# A nanobody against a DUF2442 domain-containing protein

Target, a DUF2442 domain-containing protein from Paracoccaceae: MARETVVYSYDHITHLGTISLIPEGQGRYKVMISDENMGSYHSPQAAVYDVANDHLGTTPWNIDLSTLGIPEDLSEWNRKVFAVVKGLRPA

Starting nanobody, numbered sequentially along the chain: QVQLVESGGGSVQAGGSLRLSCAASGSISSNDLMAWFRQAPGKGREGVAVIGGLTAYSDAVKGRFTISQDNAKNTLYLQMNSLKPEDTAMYYCAAVLGLTDYEITSDDDYYKYWGQGTQVTVSS

Structure prediction before any mutation:
């Protein structure tokens, strides 16, 4: 049977805009805020932790992200299909 | 319409390396799905590597081959390391242009544009 793998992205909507966790291969994720790449993480859980606790350094919104009530639990983020990989192994 | 032209094939001893290039004569956007396929004599055509939003590889080449793209040059690459005699095949570049579909696939029916192929021969 053909192999099929679903790869997900995640986002969280705030009153300032959307924070996105975008796959970039090998299980890694980048954090995007206002089209700016805030860093690369070995897992989406690691990314969420840093986002929720304002561990990104200077961001385009220039506020303390920990004041926004961003969930530390990835299951509370919006999950979307980023890619379906058929017959191949995702990198 | 796009024309795809492969280059960089040749003969090499087992364990060697080659880099294949695929030049596109038309416009290629970041939303396009690009792939390398290969076909050995008497065998079916098989997907080797695909690049779109992510990269993906066949089991046979993962860890040894790397697909990449240079948007400025409209060029797709396949870096082939640790080559084995089993990698001997005609290698084809393929593309689907203008897709917004998130599917990354080794199904060759998905691909609309194809190059003429470049031969890779790996001797033991």
């Amino acid at each position: 049977m053909a192999r099929e793998t679903v790869v997900y992205s995640y986002d969280h909507i705030t009153h300032l805009g959307t924070i996105s966790l975008i796959p970039e291969g090998q299980g890694r994720y980048k954090v995007m805020i206002s089209d700016e790449n805030m860093g690369s993480y070995h897992s989406p859980q690691a990314a969420v932790y840093d986002v929720a606790n304002d561990h990104l350094g200077t961001t385009p919104w220039n506020i303390d992200l920990s004041t926004l009530g961003i969930p530390e639990d990835l299951s509370e983020w919006n999950r979307k299909v980023f890619a379906v990989v058929k017959g191949l192994r995702p990198a | 319409q796009v024309q795809l032209v492969e280059s960089g094939g040749g003969s090499v001893q087992a364990g060697g390396s080659l880099r294949l290039s695929c030049a596109a004569s038309g416009s290629i956007s970041s939303n396009d799905l690009m792939a390398w396929f290969r076909q050995a004599p008497g065998k079916g055509r098989e997907g080797v590597a695909v690049i779109g939003g992510l990269t993906a590889y066949s089991d046979a080449v993962k860890g040894r081959f790397t697909i990449s793209q240079d948007n400025a040059k409209n060029t797709l690459y396949l870096q082939m390391n640790s080559l084995k005699p089993e990698d001997t095949a005609m290698y084809y570049c393929a593309a689907v242009l203008g897709l917004t579909d998130y599917e990354i696939t080794s199904d060759d029916d998905y691909y609309k544009y194809w190059g003429q192929g470049t031969q890779v021969t790996v001797s033991s």

All structures and binding outcomes here are computed predictions, not measurements.

## CDR2 and the neighboring CDR3

With V50I, the complex is predicted to form less readily than with the starting design. Binder Val50, in CDR2, rests against target Leu88, whereas the isoleucine mutant cannot be placed reliably. There may be little room for an extra carbon.

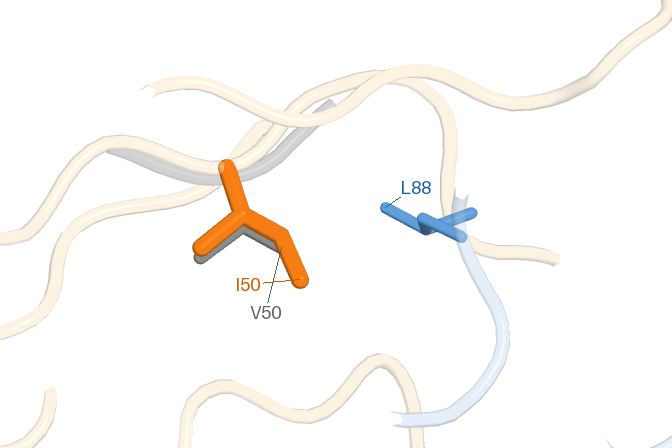
V50I beside target Leu88, with the old side chain gray, the new one orange and target residues blue, as in all close-ups. The close-ups each come from a single predicted structure, whose polar contacts are dashed; a bond that most other predictions lack is treated as absent in the text.

For L54Y, the model expects binding to rise. Binder Leu54 lies against target Val7, Pro23, Glu24 and Phe82. Tyrosine gives up Glu24 but adds Gly25, Ala83 and Pro90, and hydrogen-bonds to the Ala91 backbone. Nearby, binder Thr55 gains contact with Ala91 and Ile104 loses Ala83. A broad ring with a polar tip seems to suit this largely nonpolar patch, and the mutant becomes the working design.

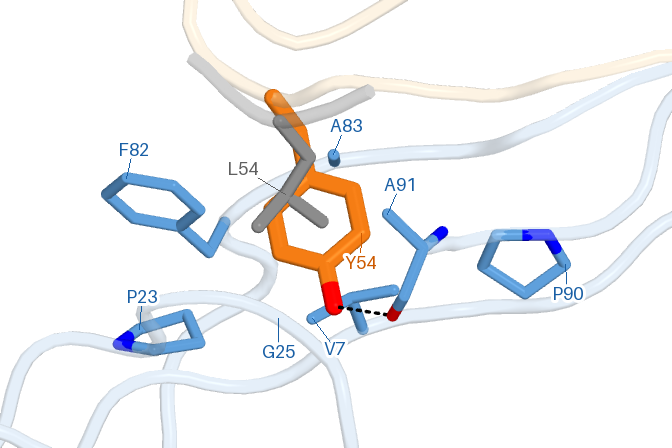
L54Y among target Val7, Pro23, Gly25, Phe82, Ala83, Pro90 and Ala91.

The A56V, Y102V mutant is expected to bind far more weakly than the working design. Binder Ala56 touches target Leu88, while Tyr102 in CDR3 touches Ala83 and pairs its backbone with Val84. No dependable arrangement emerges for the mutant; crowding at 56 or loss of the ring could be responsible.

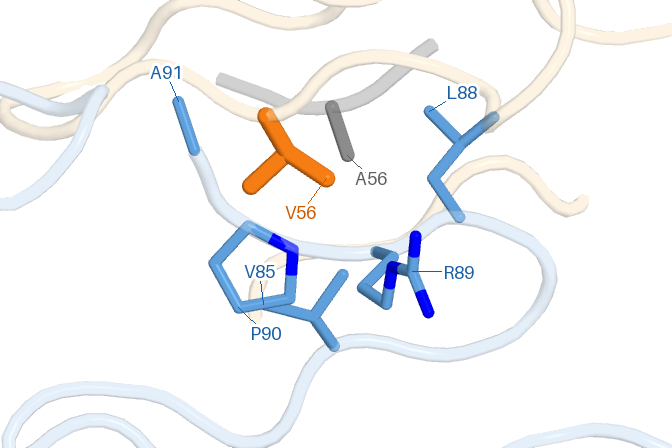
A56V near target Val85, Leu88, Arg89, Pro90 and Ala91.

## Along the target's C-terminal stretch

It would seem that E103V leaves predicted affinity lower. Binder Glu103 both lies against target Lys86 and forms a salt bridge with it. Valine keeps the contact but has no charge, which probably explains the loss.

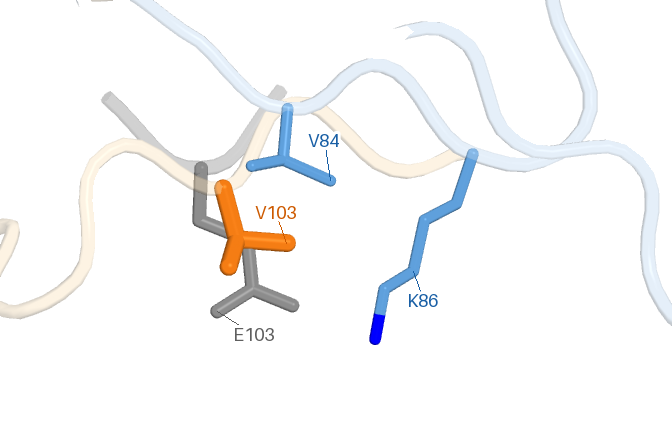
E103V with target Val84 and Lys86.

If the binder takes Y57R and Y102L, the complex is expected to form far less readily. These binder tyrosines make backbone hydrogen bonds to target Arg89 and Val84, respectively, and the mutant's placement is uncertain. Arginine might be repelled by Arg89, but the simultaneous loss of the ring at 102 prevents assigning blame.

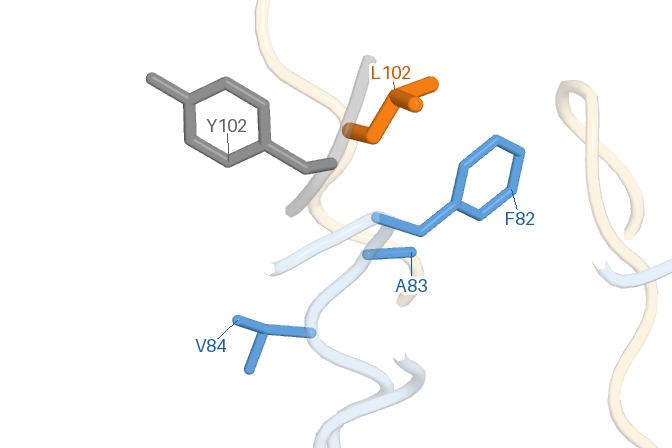
Y102L beside target Phe82, Ala83 and Val84.

For Y57T with E103I, predicted binding falls sharply, and the model settles on no trustworthy complex. Isoleucine cannot maintain the salt bridge to target Lys86. Threonine could in principle keep the backbone bond to Arg89, so its share is unclear.

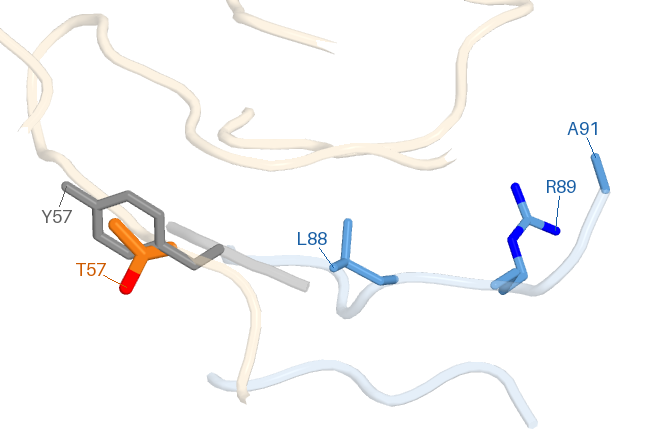
Y57T near target Leu88, Arg89 and Ala91.

The T105W, S106L mutant is likely, by the model, to bind far more weakly than the working design. Binder Thr105 only grazes target Lys86 and Leu88, while Ser106 bonds backbone to backbone with Lys86 and touches Leu88. The mutant has no reliable fit, perhaps because this spot cannot take so much bulk.

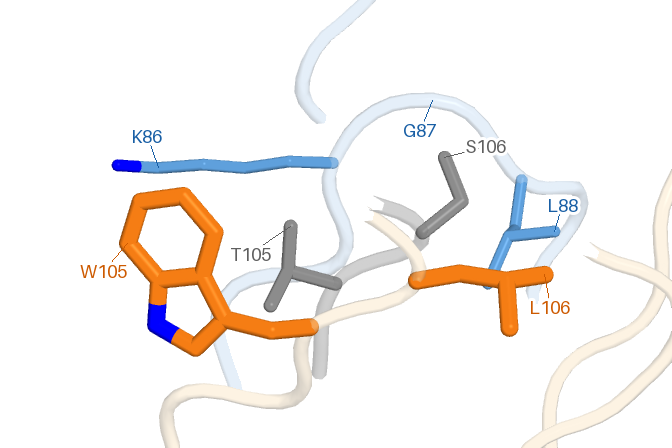
S106L and T105W, laid onto the earlier design's pose, by target Lys86, Gly87 and Leu88.

Together, E103D and S106A appear to lower predicted affinity. Aspartate keeps both the contact and the salt bridge with target Lys86. Alanine still touches Leu88, but the backbone bond from 106 to Lys86 disappears. That is a plausible cause, though the shorter acid may contribute.

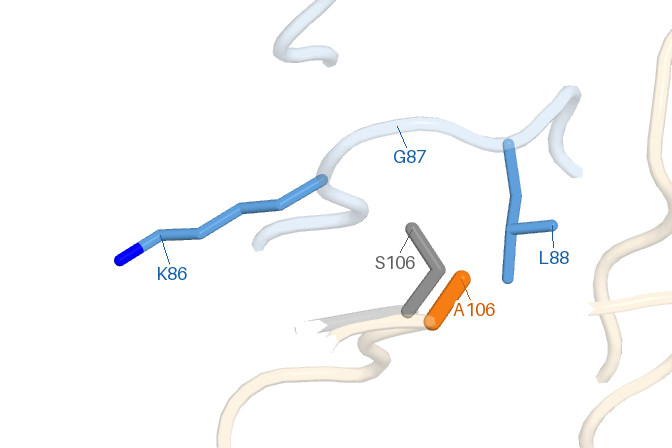
S106A beside target Lys86, Gly87 and Leu88.

With G53N and I104G, the complex is predicted to form far less readily. Binder Gly53 just brushes target Phe82, while Ile104 sits against Val85 and pairs its backbone with Val84 and Lys86. The mutant cannot be positioned with confidence. Glycine at 104 removes a nonpolar side chain and may loosen that pairing, and asparagine may crowd position 53.

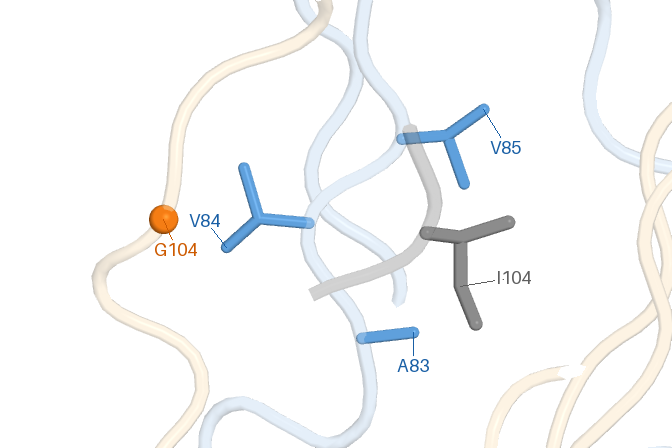
I104G, laid onto the earlier design's pose, near target Ala83, Val84 and Val85.

## Around target Ala83, Val85 and Ala91

For T55V with I104L, the model expects binding to rise. Like threonine, binder Val55 touches target Ala91 and bonds to its backbone; Leu104 likewise keeps the Val85 contact and the bonds to Val84 and Lys86. These unchanged contacts do not explain the gain, though a subtly better nonpolar fit might. Both changes join the working design.

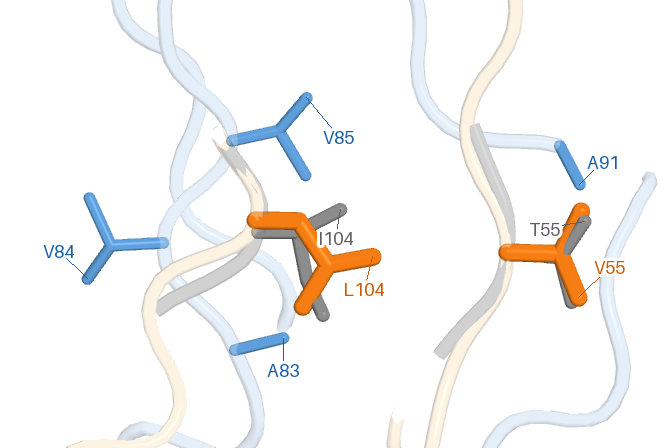
I104L and T55V with target Ala83, Val84, Val85 and Ala91.

The L33I, Y102F mutant is predicted to bind more strongly than the working design. Binder position 33, in CDR1, makes no lasting target contact with either residue. Phe102 keeps the backbone bond to target Val84 and restores contact with Ala83, which Tyr102 no longer makes at this stage. Binder Lys62 also ceases to sit close to the like charge of target Arg89. Both shifts could help, but neither change can be credited alone, and both are carried forward.

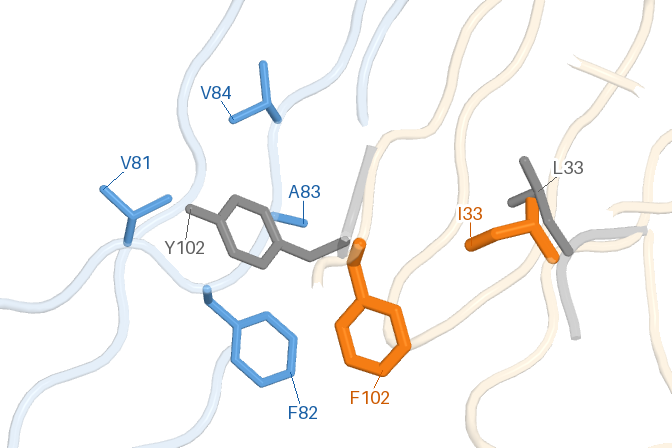
Y102F and L33I, with target Val81, Phe82, Ala83 and Val84.

L104Y would seem to leave predicted affinity lower. Tyrosine retains leucine's backbone bonds and its contact with target Val85, and adds Ala83, which binder Tyr54 also regains. The contacts therefore do not account for the decline; the larger ring may simply fit less comfortably.

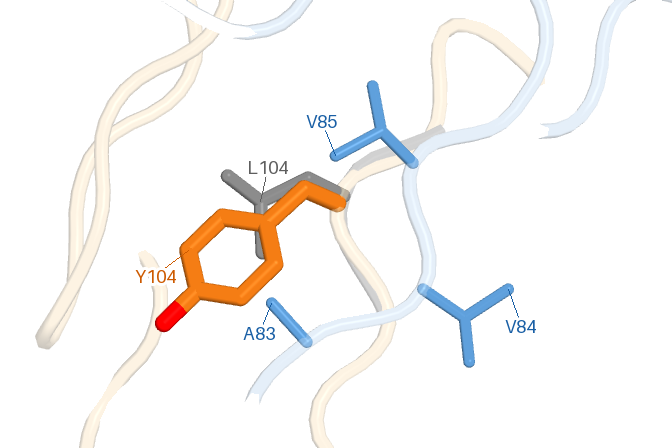
L104Y beside target Ala83, Val84 and Val85.

## The Pro23–Phe82 patch and the Leu88 side

If the binder takes Y54N and L104F, the complex is expected to form far less readily, and its geometry becomes uncertain. Asparagine is probably too small and polar to cover target Val7, Pro23, Gly25, Phe82 and Pro90 as Tyr54 does. Phenylalanine also puts a ring by Val85, where tyrosine fared worse than leucine, so both may contribute.

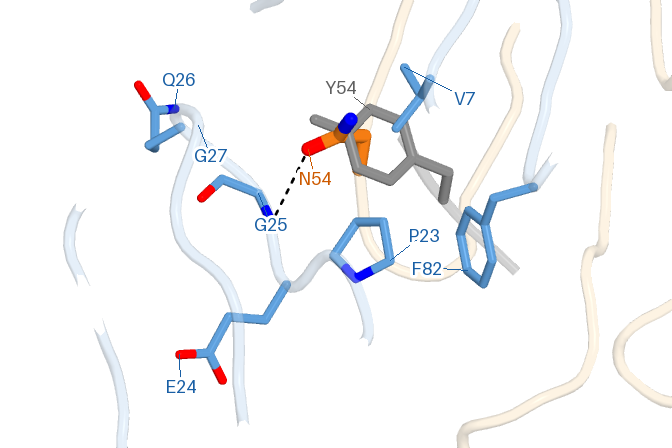
Y54N among target Val7, Pro23, Glu24, Gly25, Gln26, Gly27 and Phe82.

For Y54F with T105F, the model expects a steep fall in binding and finds no convincing arrangement. Phe54 lacks the hydroxyl that can bond to the target Ala91 backbone, while Phe105 adds bulk where threonine only skims Lys86 and Leu88. The pair cannot tell us what the hydroxyl alone is worth.

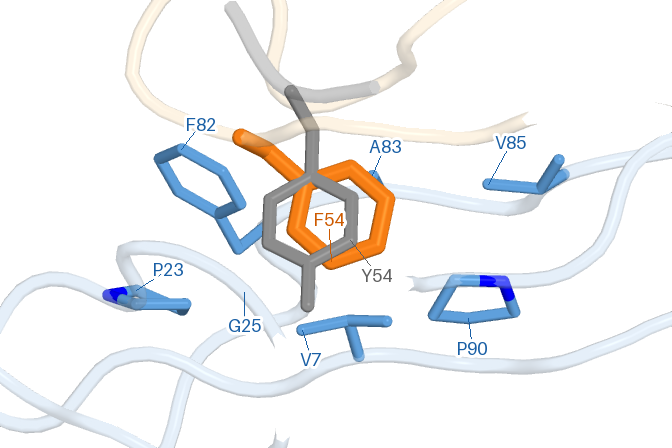
Y54F near target Val7, Pro23, Gly25, Phe82, Ala83, Val85 and Pro90.

The A56D, Y57F mutant is predicted to bind far more weakly than the working design, with no reliable placement. Binder Ala56 now nestles against target Val85 and Leu88, likely a poor home for a charge. Phenylalanine could preserve the backbone bond from 57 to Arg89, making aspartate the likelier, though unproven, culprit.

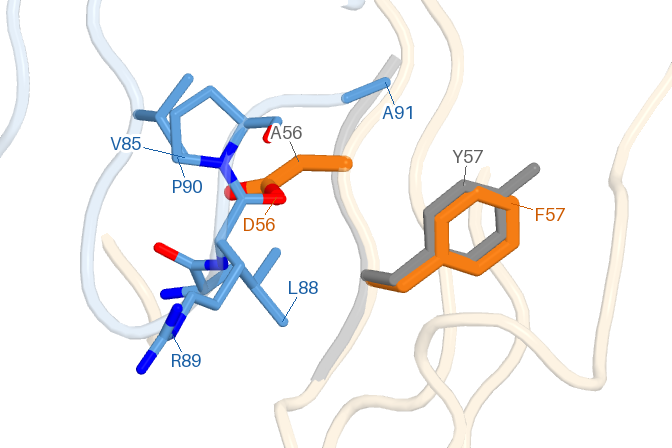
A56D and Y57F, laid onto the earlier design's pose, by target Val85, Leu88, Arg89, Pro90 and Ala91.

It would seem that V50T with T105N leaves predicted affinity about where it was. Binder Thr50 has only slight contact with target Leu88 compared with valine, but Asn105 settles against Lys86, and Ser106 gains a hydrogen bond to the Lys86 backbone. Loss and gain may cancel, and the working design stays unchanged.

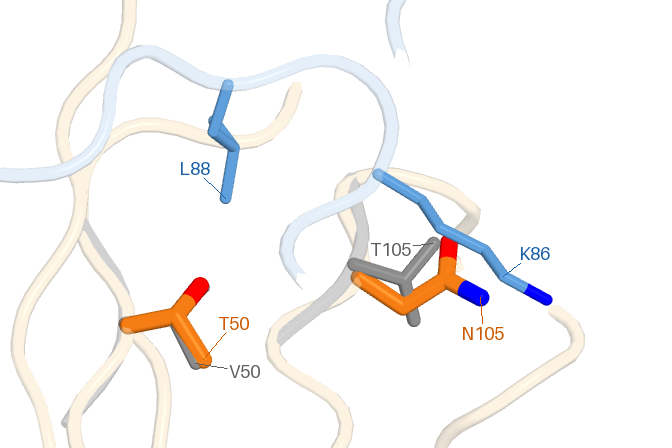
T105N and V50T with target Lys86 and Leu88.

## What the target wants from a binder

The best design carries L33I, L54Y, T55V, Y102F and I104L. It has a confidently modeled interface and far better predicted binding than the start.

Final sequence: QVQLVESGGGSVQAGGSLRLSCAASGSISSNDIMAWFRQAPGKGREGVAVIGGYVAYSDAVKGRFTISQDNAKNTLYLQMNSLKPEDTAMYYCAAVLGLTDFELTSDDDYYKYWGQGTQVTVSS

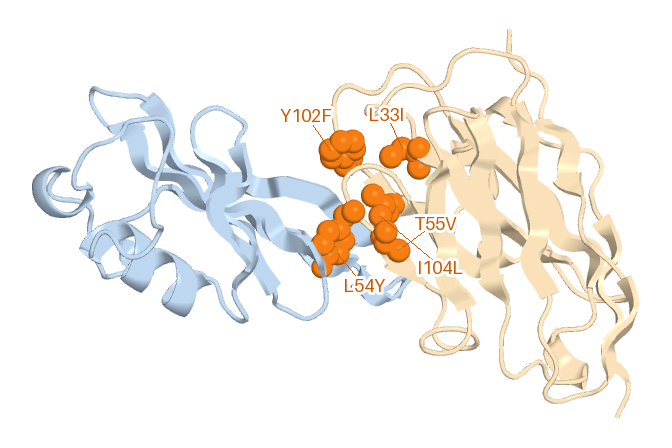
The final complex, with the target pale blue, the binder pale orange and side chains that differ from the start as orange spheres.

The predictions favor a binder that follows the target's C-terminal stretch with backbone hydrogen bonds: from binder 102, 104 and 106 to target Val84 and Lys86, and from 55 and 57 to Ala91 and Arg89. The clearest side-chain preference is tyrosine at 54, covering the Pro23–Phe82 patch and bonding to Ala91. Acids complement the target's positive charges, with Glu103 meeting Lys86 and the unvaried Asp59 meeting Arg3 and Arg89.

Around target Val85 and Leu88, the model favors compact residues: Val50, Ala56, Leu104 and Ser106. Valine at 55 and phenylalanine at 102 suit the nearby alanines, although they, like Leu104, are supported only by paired changes.

Single changes argue against isoleucine at 50, tyrosine at 104 and losing the charge at 103. More tentatively, paired changes argue against bulk or charge at 56, large residues at 105 and 106, and removing the rings at 54, 57 or 102.